A proline in a loop between two strands is the landmark of this site, which lies mostly near the N-terminus of an alligator galectin. The binder is a minibinder of 71 residues.

Target sequence: MALKSVTGVTAPCALVFHDLSPPCTGVRIQGSVPCDCQRFSVDFCCGEETNRDVAFHFNPRFDQNTVVCNSFQNQKWQSEQTKAENPFSHETCFQLDFSITDEHFEVLVNNEVFERFRHRIPLCHVKVLEVGPKVDIHKIEFF

Starting binder: MTLKFLDENGNEINSKEAVELSISGKTVFAYDEDEGIFFYAVAKRIKENEYLLQIFFDGEIVASIREILEN

Here is the predicted structure of the unmutated complex.
Amino acid sequence: MALKSVTGVTAPCALVFHDLSPPCTGVRIQGSVPCDCQRFSVDFCCGEETNRDVAFHFNPRFDQNTVVCNSFQNQKWQSEQTKAENPFSHETCFQLDFSITDEHFEVLVNNEVFERFRHRIPLCHVKVLEVGPKVDIHKIEFF
Amino acid sequence: MTLKFLDENGNEINSKEAVELSISGKTVFAYDEDEGIFFYAVAKRIKENEYLLQIFFDGEIVASIREILEN
């Protein structure tokens, strides 16, 4: 019995999803960003433990007008991939899609491709989706 | 499964409310809108401000949500 979607989840939160391996090809988050939120992140984590690896850290930063993407491996952040724009607006509903291919995470914001992040950690190790700290989550879907 | 959370009276609640109610000893449900099935949801504390909301079907955990309740 596989989780396809959930509503009513509050950030900060973590969802364990053992089904992101094929044929699961993506995650959709519908939500909004509170006006007092300076940064939020969506993390694709390789476990629930404190020192777990993070395959993909997606981090919009309103205070810098950037989006930082990175991975966390062996208790260390790796090379940042930074885009000098932030497609999110405070108090505005968004649709955030992570389309997962053999080569990368493809990030779409409101149905427009925003960024691609090449896999650094095999996708089969990803088990947990973390979202926070301040995001109003309306719905999370798994494809 | 397409899940949402309900209190013991069937009122829709969010996951933070579900954790708070479960910790206080009240019954909470996850409702599968696809099949029209109710699941028991039970919260337990895993760290000082972290709780695990576990959703049960036939004695087995079918989904888990970790919530952090500090501001």

All structures and changes in binding described here are computed predictions, not experimental observations.

At the start, the binder's first strand pairs with the target's backbone from A2 to T7, and its fifth strand pairs with target P12 and A14. Between these stretches, binder S15, at the start of a helix, hydrogen-bonds to target G8 and T10. Changes are always in the binder, and each variant is compared with the baseline, the best design up to that point.

## A hydroxyl on the fourth strand

What does F57Y do?

Result: The variant ranks about level with the baseline and is not kept. Tyrosine rests against target M1 just as phenylalanine does, and binder S64 picks up a contact with target V16. The added hydroxyl finds no partner on the target, so the shared ring seems to do the work.

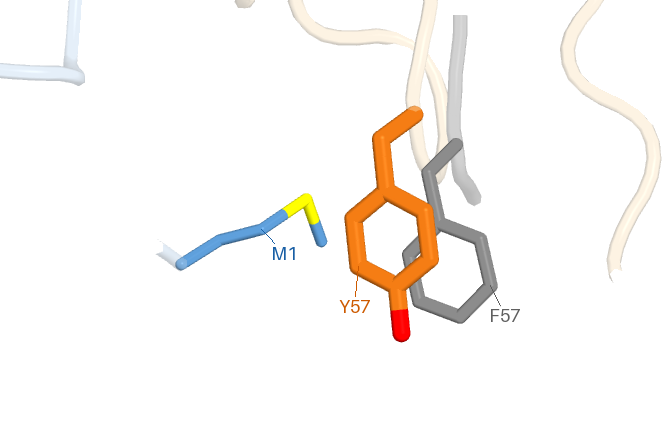
F57Y beside target M1, with the old side chain in gray, the new one in orange and the target in blue. The close-ups each come from a single predicted structure, whose polar contacts are dashed; the description keeps to bonds found in a majority of the models.

## The end of the fifth strand

How does E67Q+I68T fare?

Result: It ranks higher and becomes the baseline. Binder E67 hydrogen-bonds to target T10, whereas Q67 bonds to that residue's backbone and also lies against it. An amide can donate a hydrogen bond to a backbone carbonyl, which a charged glutamate cannot, and this may help. T68 preserves the backbone bond and packing with target P12, while binder S15 loses its side-chain bond to target G8. Neither change can be credited alone.

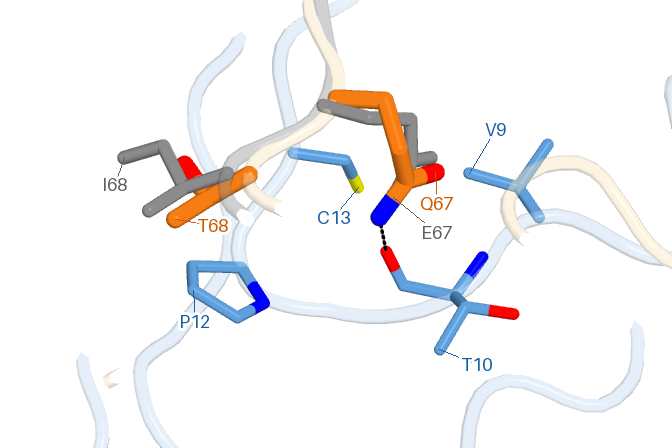
E67Q+I68T with target V9, T10, P12 and C13.

## An acid at the N-terminus

What follows from M1D+N14H+V62H?

Result: The variant ranks far lower, with no reliable placement on the target. In the baseline, binder M1 nestles against target M1 and L3 while its backbone pairs with the target's. N14 touches target G8, and V62 only grazes target H18. A short, charged aspartate is a poor match for that greasy N-terminal patch, though either histidine could share the blame.

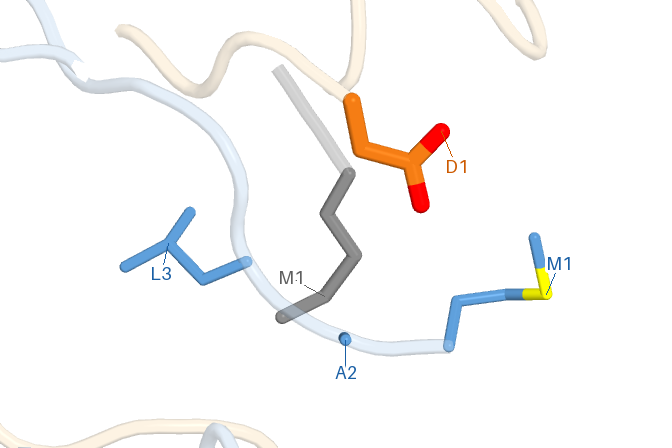
M1D with target M1, A2 and L3.

## The helix and the fifth strand

What is the effect of S15F+I61M+I65L?

Result: The ranking falls steeply, and the binder has no convincing pose. Binder S15 normally sits close against the backbone of target G8 and T10, where a phenyl ring may not fit and cannot replace the hydroxyl's hydrogen bond. I65 ordinarily packs against target L15, and I61 brushes target H18. Their replacements stay hydrophobic but differ in shape, so the cause is unresolved.

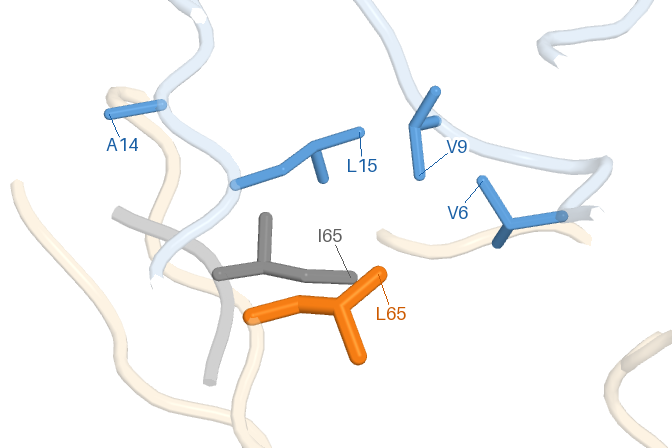
I65L with target V6, V9, A14 and L15.

## Both pairing strands

Where does K4S+F5Y+I65V land?

Result: It lands far lower, without a dependable model of the complex. In the baseline, binder K4 hardly reaches target T7, F5 covers target V6 and G8, and I65 meets target L15. Adding a hydroxyl to the ring and shortening the isoleucine could each disturb nonpolar packing, but these effects are not separated.

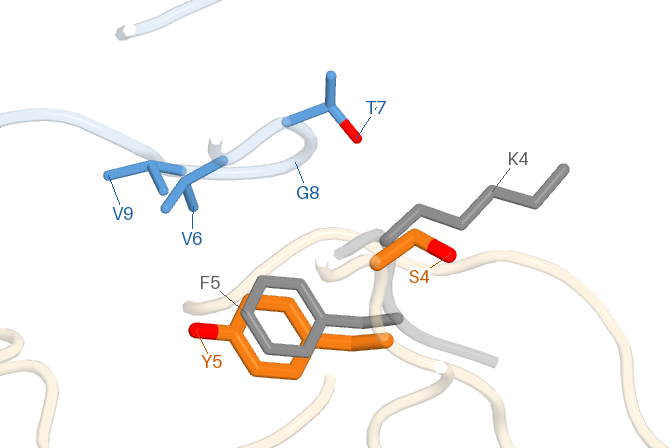
F5Y and K4S with target V6, T7, G8 and V9.

## A shift in charge

What happens with K16E+R66F+Q67E?

Result: This combination ranks much lower, and its position on the target is uncertain. It replaces binder K16, which leans on target T10, and R66, which lies over target A14 and forms a salt bridge with target E130. It also removes the Q67 amide that bonds to the backbone of target T10. Two new acids near the same loop may be unfavorable, but no single change is implicated.

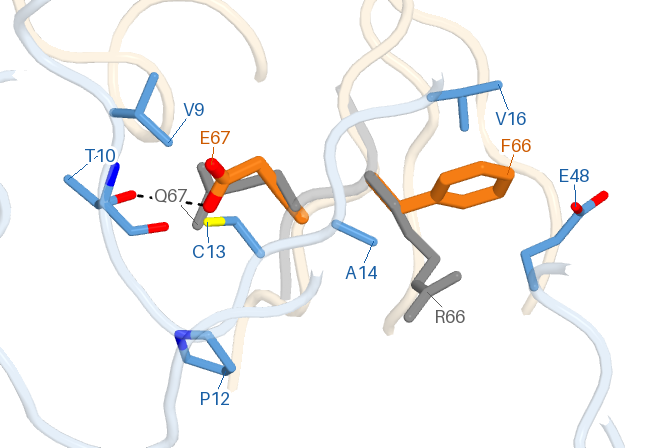
R66F and Q67E with target V9, T10, P12, C13, A14, V16, E48 and E130.

## One methyl group

Does T2S make a difference?

Result: The variant ranks higher and is the new baseline. Serine and threonine both hydrogen-bond to target S5 from the binder's first strand. The hydroxyl is retained and only a methyl group goes, so the contacts do not explain the gain.

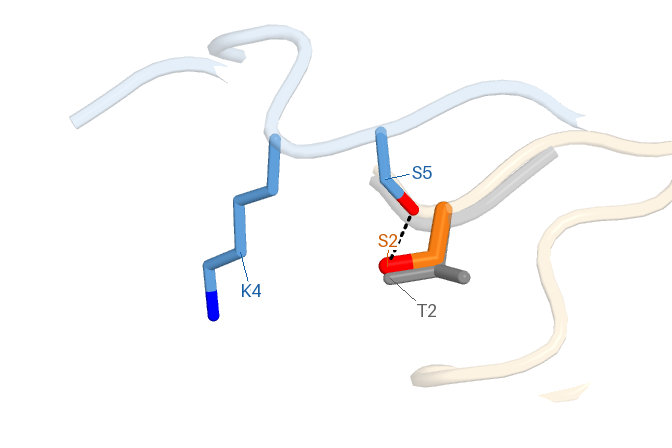
T2S beside target K4 and S5.

## A lysine in a loop

How does N11K compare?

Result: The ranking is essentially unchanged, and the baseline stands. Neither side chain at this binder loop position keeps in contact with the target. Binder Q67 loses a bond to the backbone of target P12, with no evident cost.

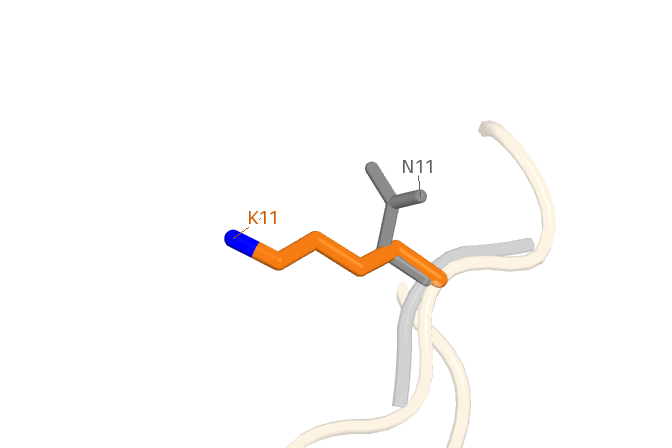
N11K, with no target residue near enough to draw.

## Near the target's histidine

What comes of S2T+I61L+S64M?

Result: It ranks far lower. Binder I61 packs against target H18 and S64 hydrogen-bonds to it, and both interactions disappear. M64 still pairs with and touches target V16, but has no hydroxyl to offer. T2 retains the bond to target S5, although it undoes an earlier gain, and binder F57 loses touch with target M1. Releasing the histidine plausibly contributes to the drop.

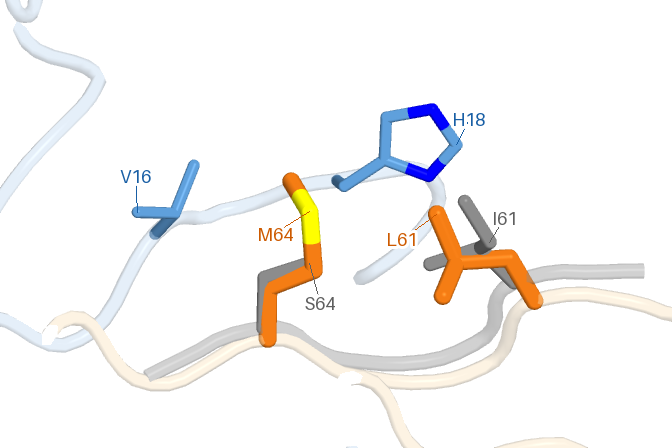
S64M and I61L with target V16 and H18.

## Position 4 and the helix

How does K4T+S15A perform?

Result: A large fall in rank follows. Binder position 4 only skims target T7 with either side chain. A15 keeps the backbone bond to target G8 and touches target V9, but cannot make serine's bond to the backbone of target T10. Binder Q67 also loses its bond to target P12. The missing hydroxyl is the likeliest cause, although K4T is not ruled out.

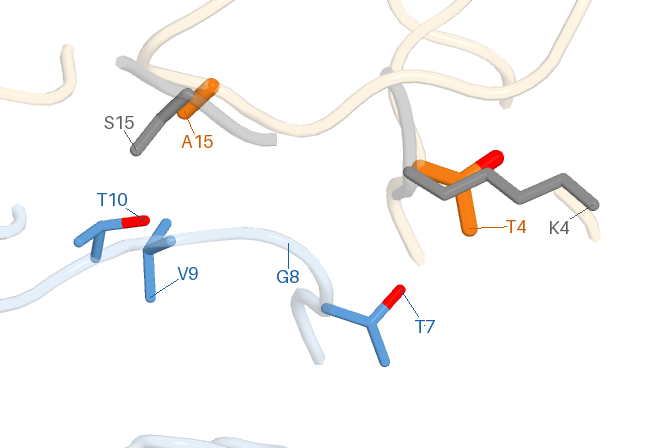
S15A and K4T with target T7, G8, V9 and T10.

## Two added charges

What does N14D+A63K bring?

Result: The variant ranks far lower and has no trustworthy pose. In the baseline, binder N14 lies against target G8, while A63 makes no lasting contact. A carboxylate close to the target's loop may be costly to shield from water, but the lysine's part is unknown.

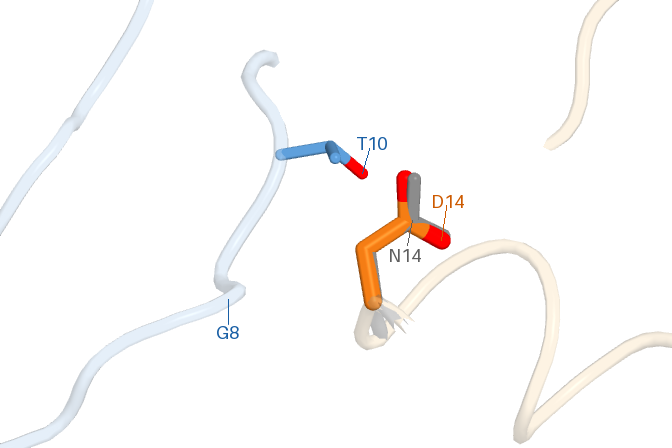
N14D with target G8 and T10, shown with the variant laid onto the earlier design's pose.

## A proline in a loop

What does the binder change E48P do?

Result: It ranks much the same and is not adopted. This loop position has no persistent target contact before or after. Proline restricts the backbone and removes a charge, and the loop apparently tolerates both.

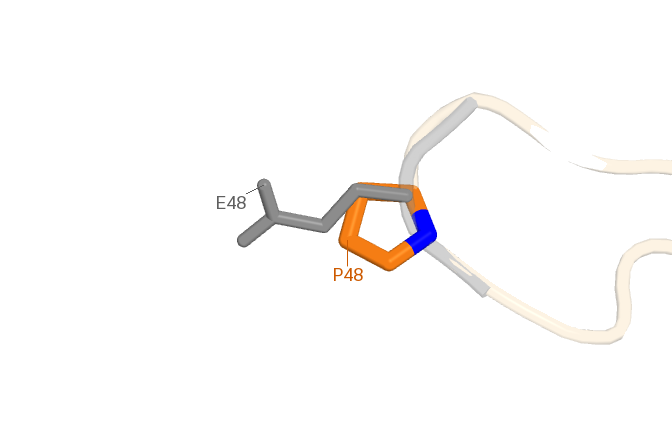
Binder E48P, with no target residue close enough to show.

## The first strand and the helix

How does F5Q+K16M turn out?

Result: The pair ranks lower. Binder Q5 gains a hydrogen bond to the backbone of target T7 but gives up the ring's packing on target V6 and G8. M16 settles against target T10, which lysine only grazes. The new contacts may not repay the loss of the ring.

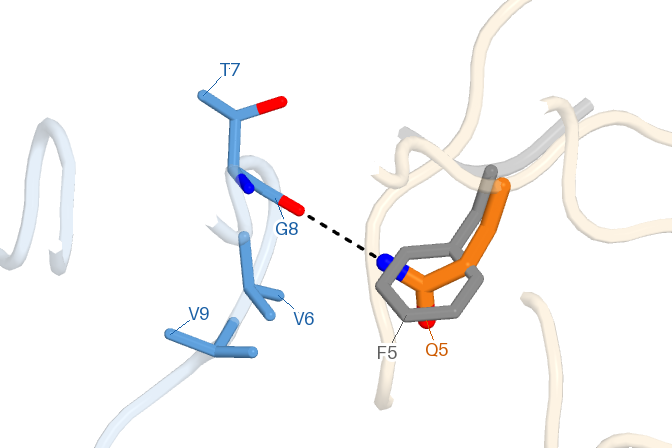
F5Q with target V6, T7, G8 and V9.

## An amide at position 66

What is the effect of R66Q alone?

Result: The variant ranks lower. Glutamine preserves the backbone bond and packing with target A14 but loses the salt bridge to target E130. That interaction probably has value, and glutamine adds nothing in its place.

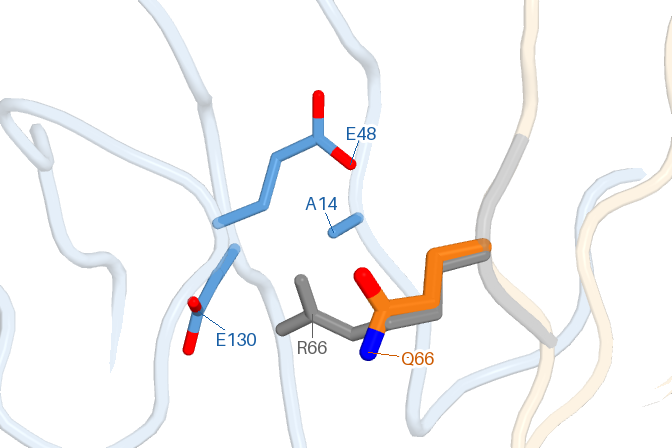
R66Q with target A14, E48 and E130.

## Two aliphatic side chains

Where does F5I+R66M rank?

Result: It ranks lower than the baseline. Binder I5 loses target V6 and only brushes target T7 and G8, suggesting that hydrophobicity without the ring's reach is insufficient. M66 holds on to target A14 and touches target E48, but forfeits the salt bridge with target E130. Either loss could matter.

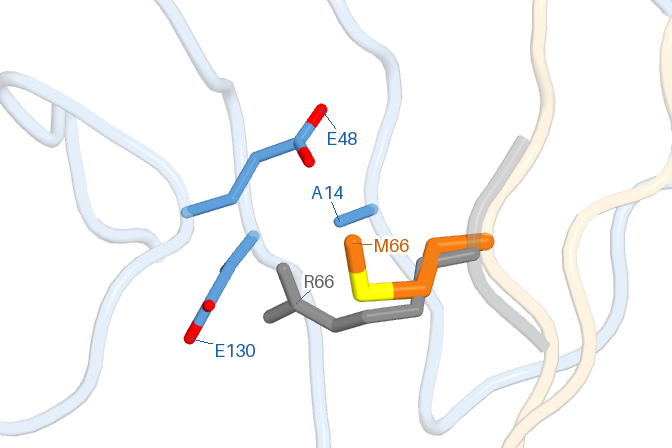
R66M with target A14, E48 and E130.

## An acid on the third strand

What happens with Y40E?

Result: The ranking goes higher, and the change joins the baseline. Neither tyrosine nor glutamate makes a stable contact with the target from here. An effect on the binder's fold or overall charge is possible, but the interface offers no explanation.

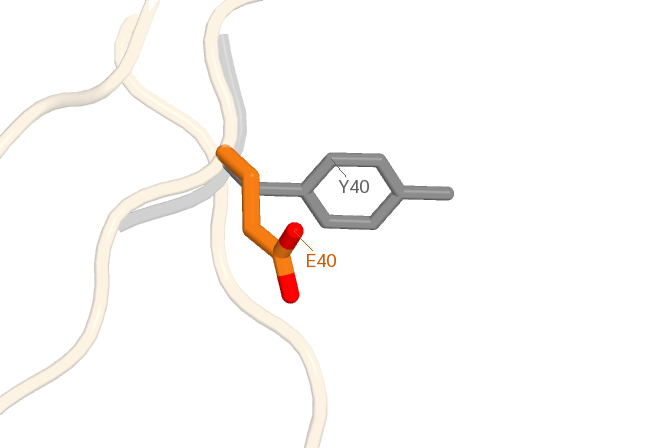
Y40E, with no target residue within drawing distance.

## Two leucines and a ring

How does I23L+F39L+R66F fare?

Result: This variant ranks higher and is carried forward. Binder F66 gives up the salt bridge but keeps the backbone bond to target A14 and spreads over target A14, V16 and E48. Binder F5 and S15 also gain contact with target V9. Position 23, in the helix, stays off the interface, and L39 loses phenylalanine's contact with target M1.

The ring's broader packing may offset the lost charge pair, though the leucines could contribute. R66F also appears in the much lower-ranked K16E+R66F+Q67E, so its setting seems to matter.

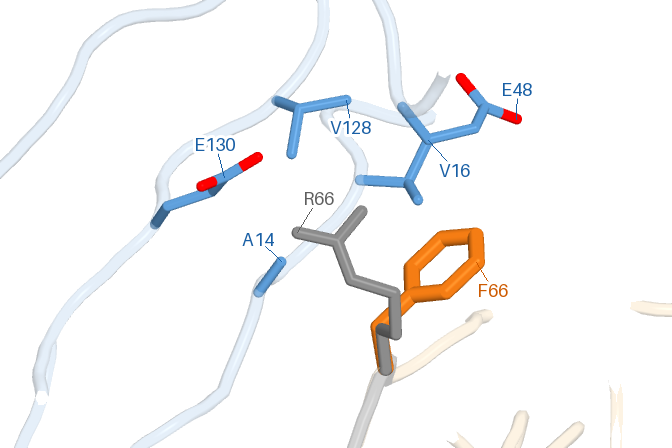
R66F with target A14, V16, E48, V128 and E130.

## The best design and what the target favors

The best design carries T2S+I23L+F39L+Y40E+R66F+E67Q+I68T. It ranks far higher than the start, and its interface is predicted with confidence.

Final binder: MSLKFLDENGNEINSKEAVELSLSGKTVFAYDEDEGIFLEAVAKRIKENEYLLQIFFDGEIVASIFQTLEN

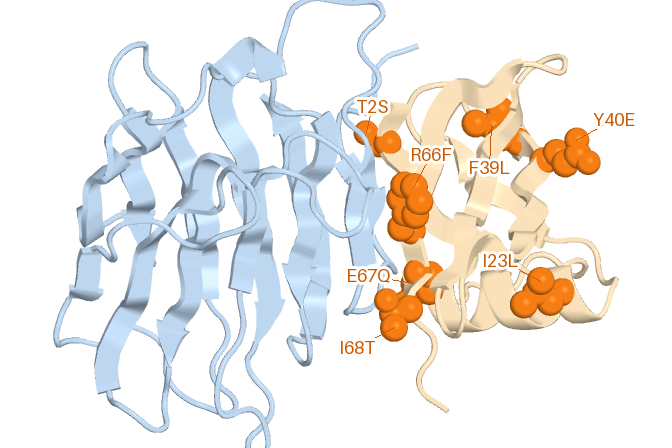
The whole final complex, with the target in pale blue, the binder in pale orange and the side chains that differ from the start as orange spheres.

The predictions favor a binder that pairs with the target's backbone along two strands: binder positions 1 and 3 with target A2 to T7, and positions 64, 66 and 68 with target V16, A14 and P12. Nonpolar side chains cover this pairing. Binder M1, L3 and an aromatic residue at 57 meet the target's N-terminus, F5 covers target V6, G8 and V9, and I65 meets target V9 and L15.

The favored polar side chains are neutral. Serine at 2 bonds to target S5, serine at 15 and glutamine at 67 hold the loop around target T10, and serine at 64 can reach target H18. At 66, the models support arginine's salt bridge or, in the final design's setting, phenylalanine's wider packing, while glutamine alone falls short.

The predictions argue against replacing F5 or S15, giving up the contacts with target H18, and placing acids at binder positions 1, 14 or 16. These cautions come from combined changes, so they mark risks and do not isolate causes.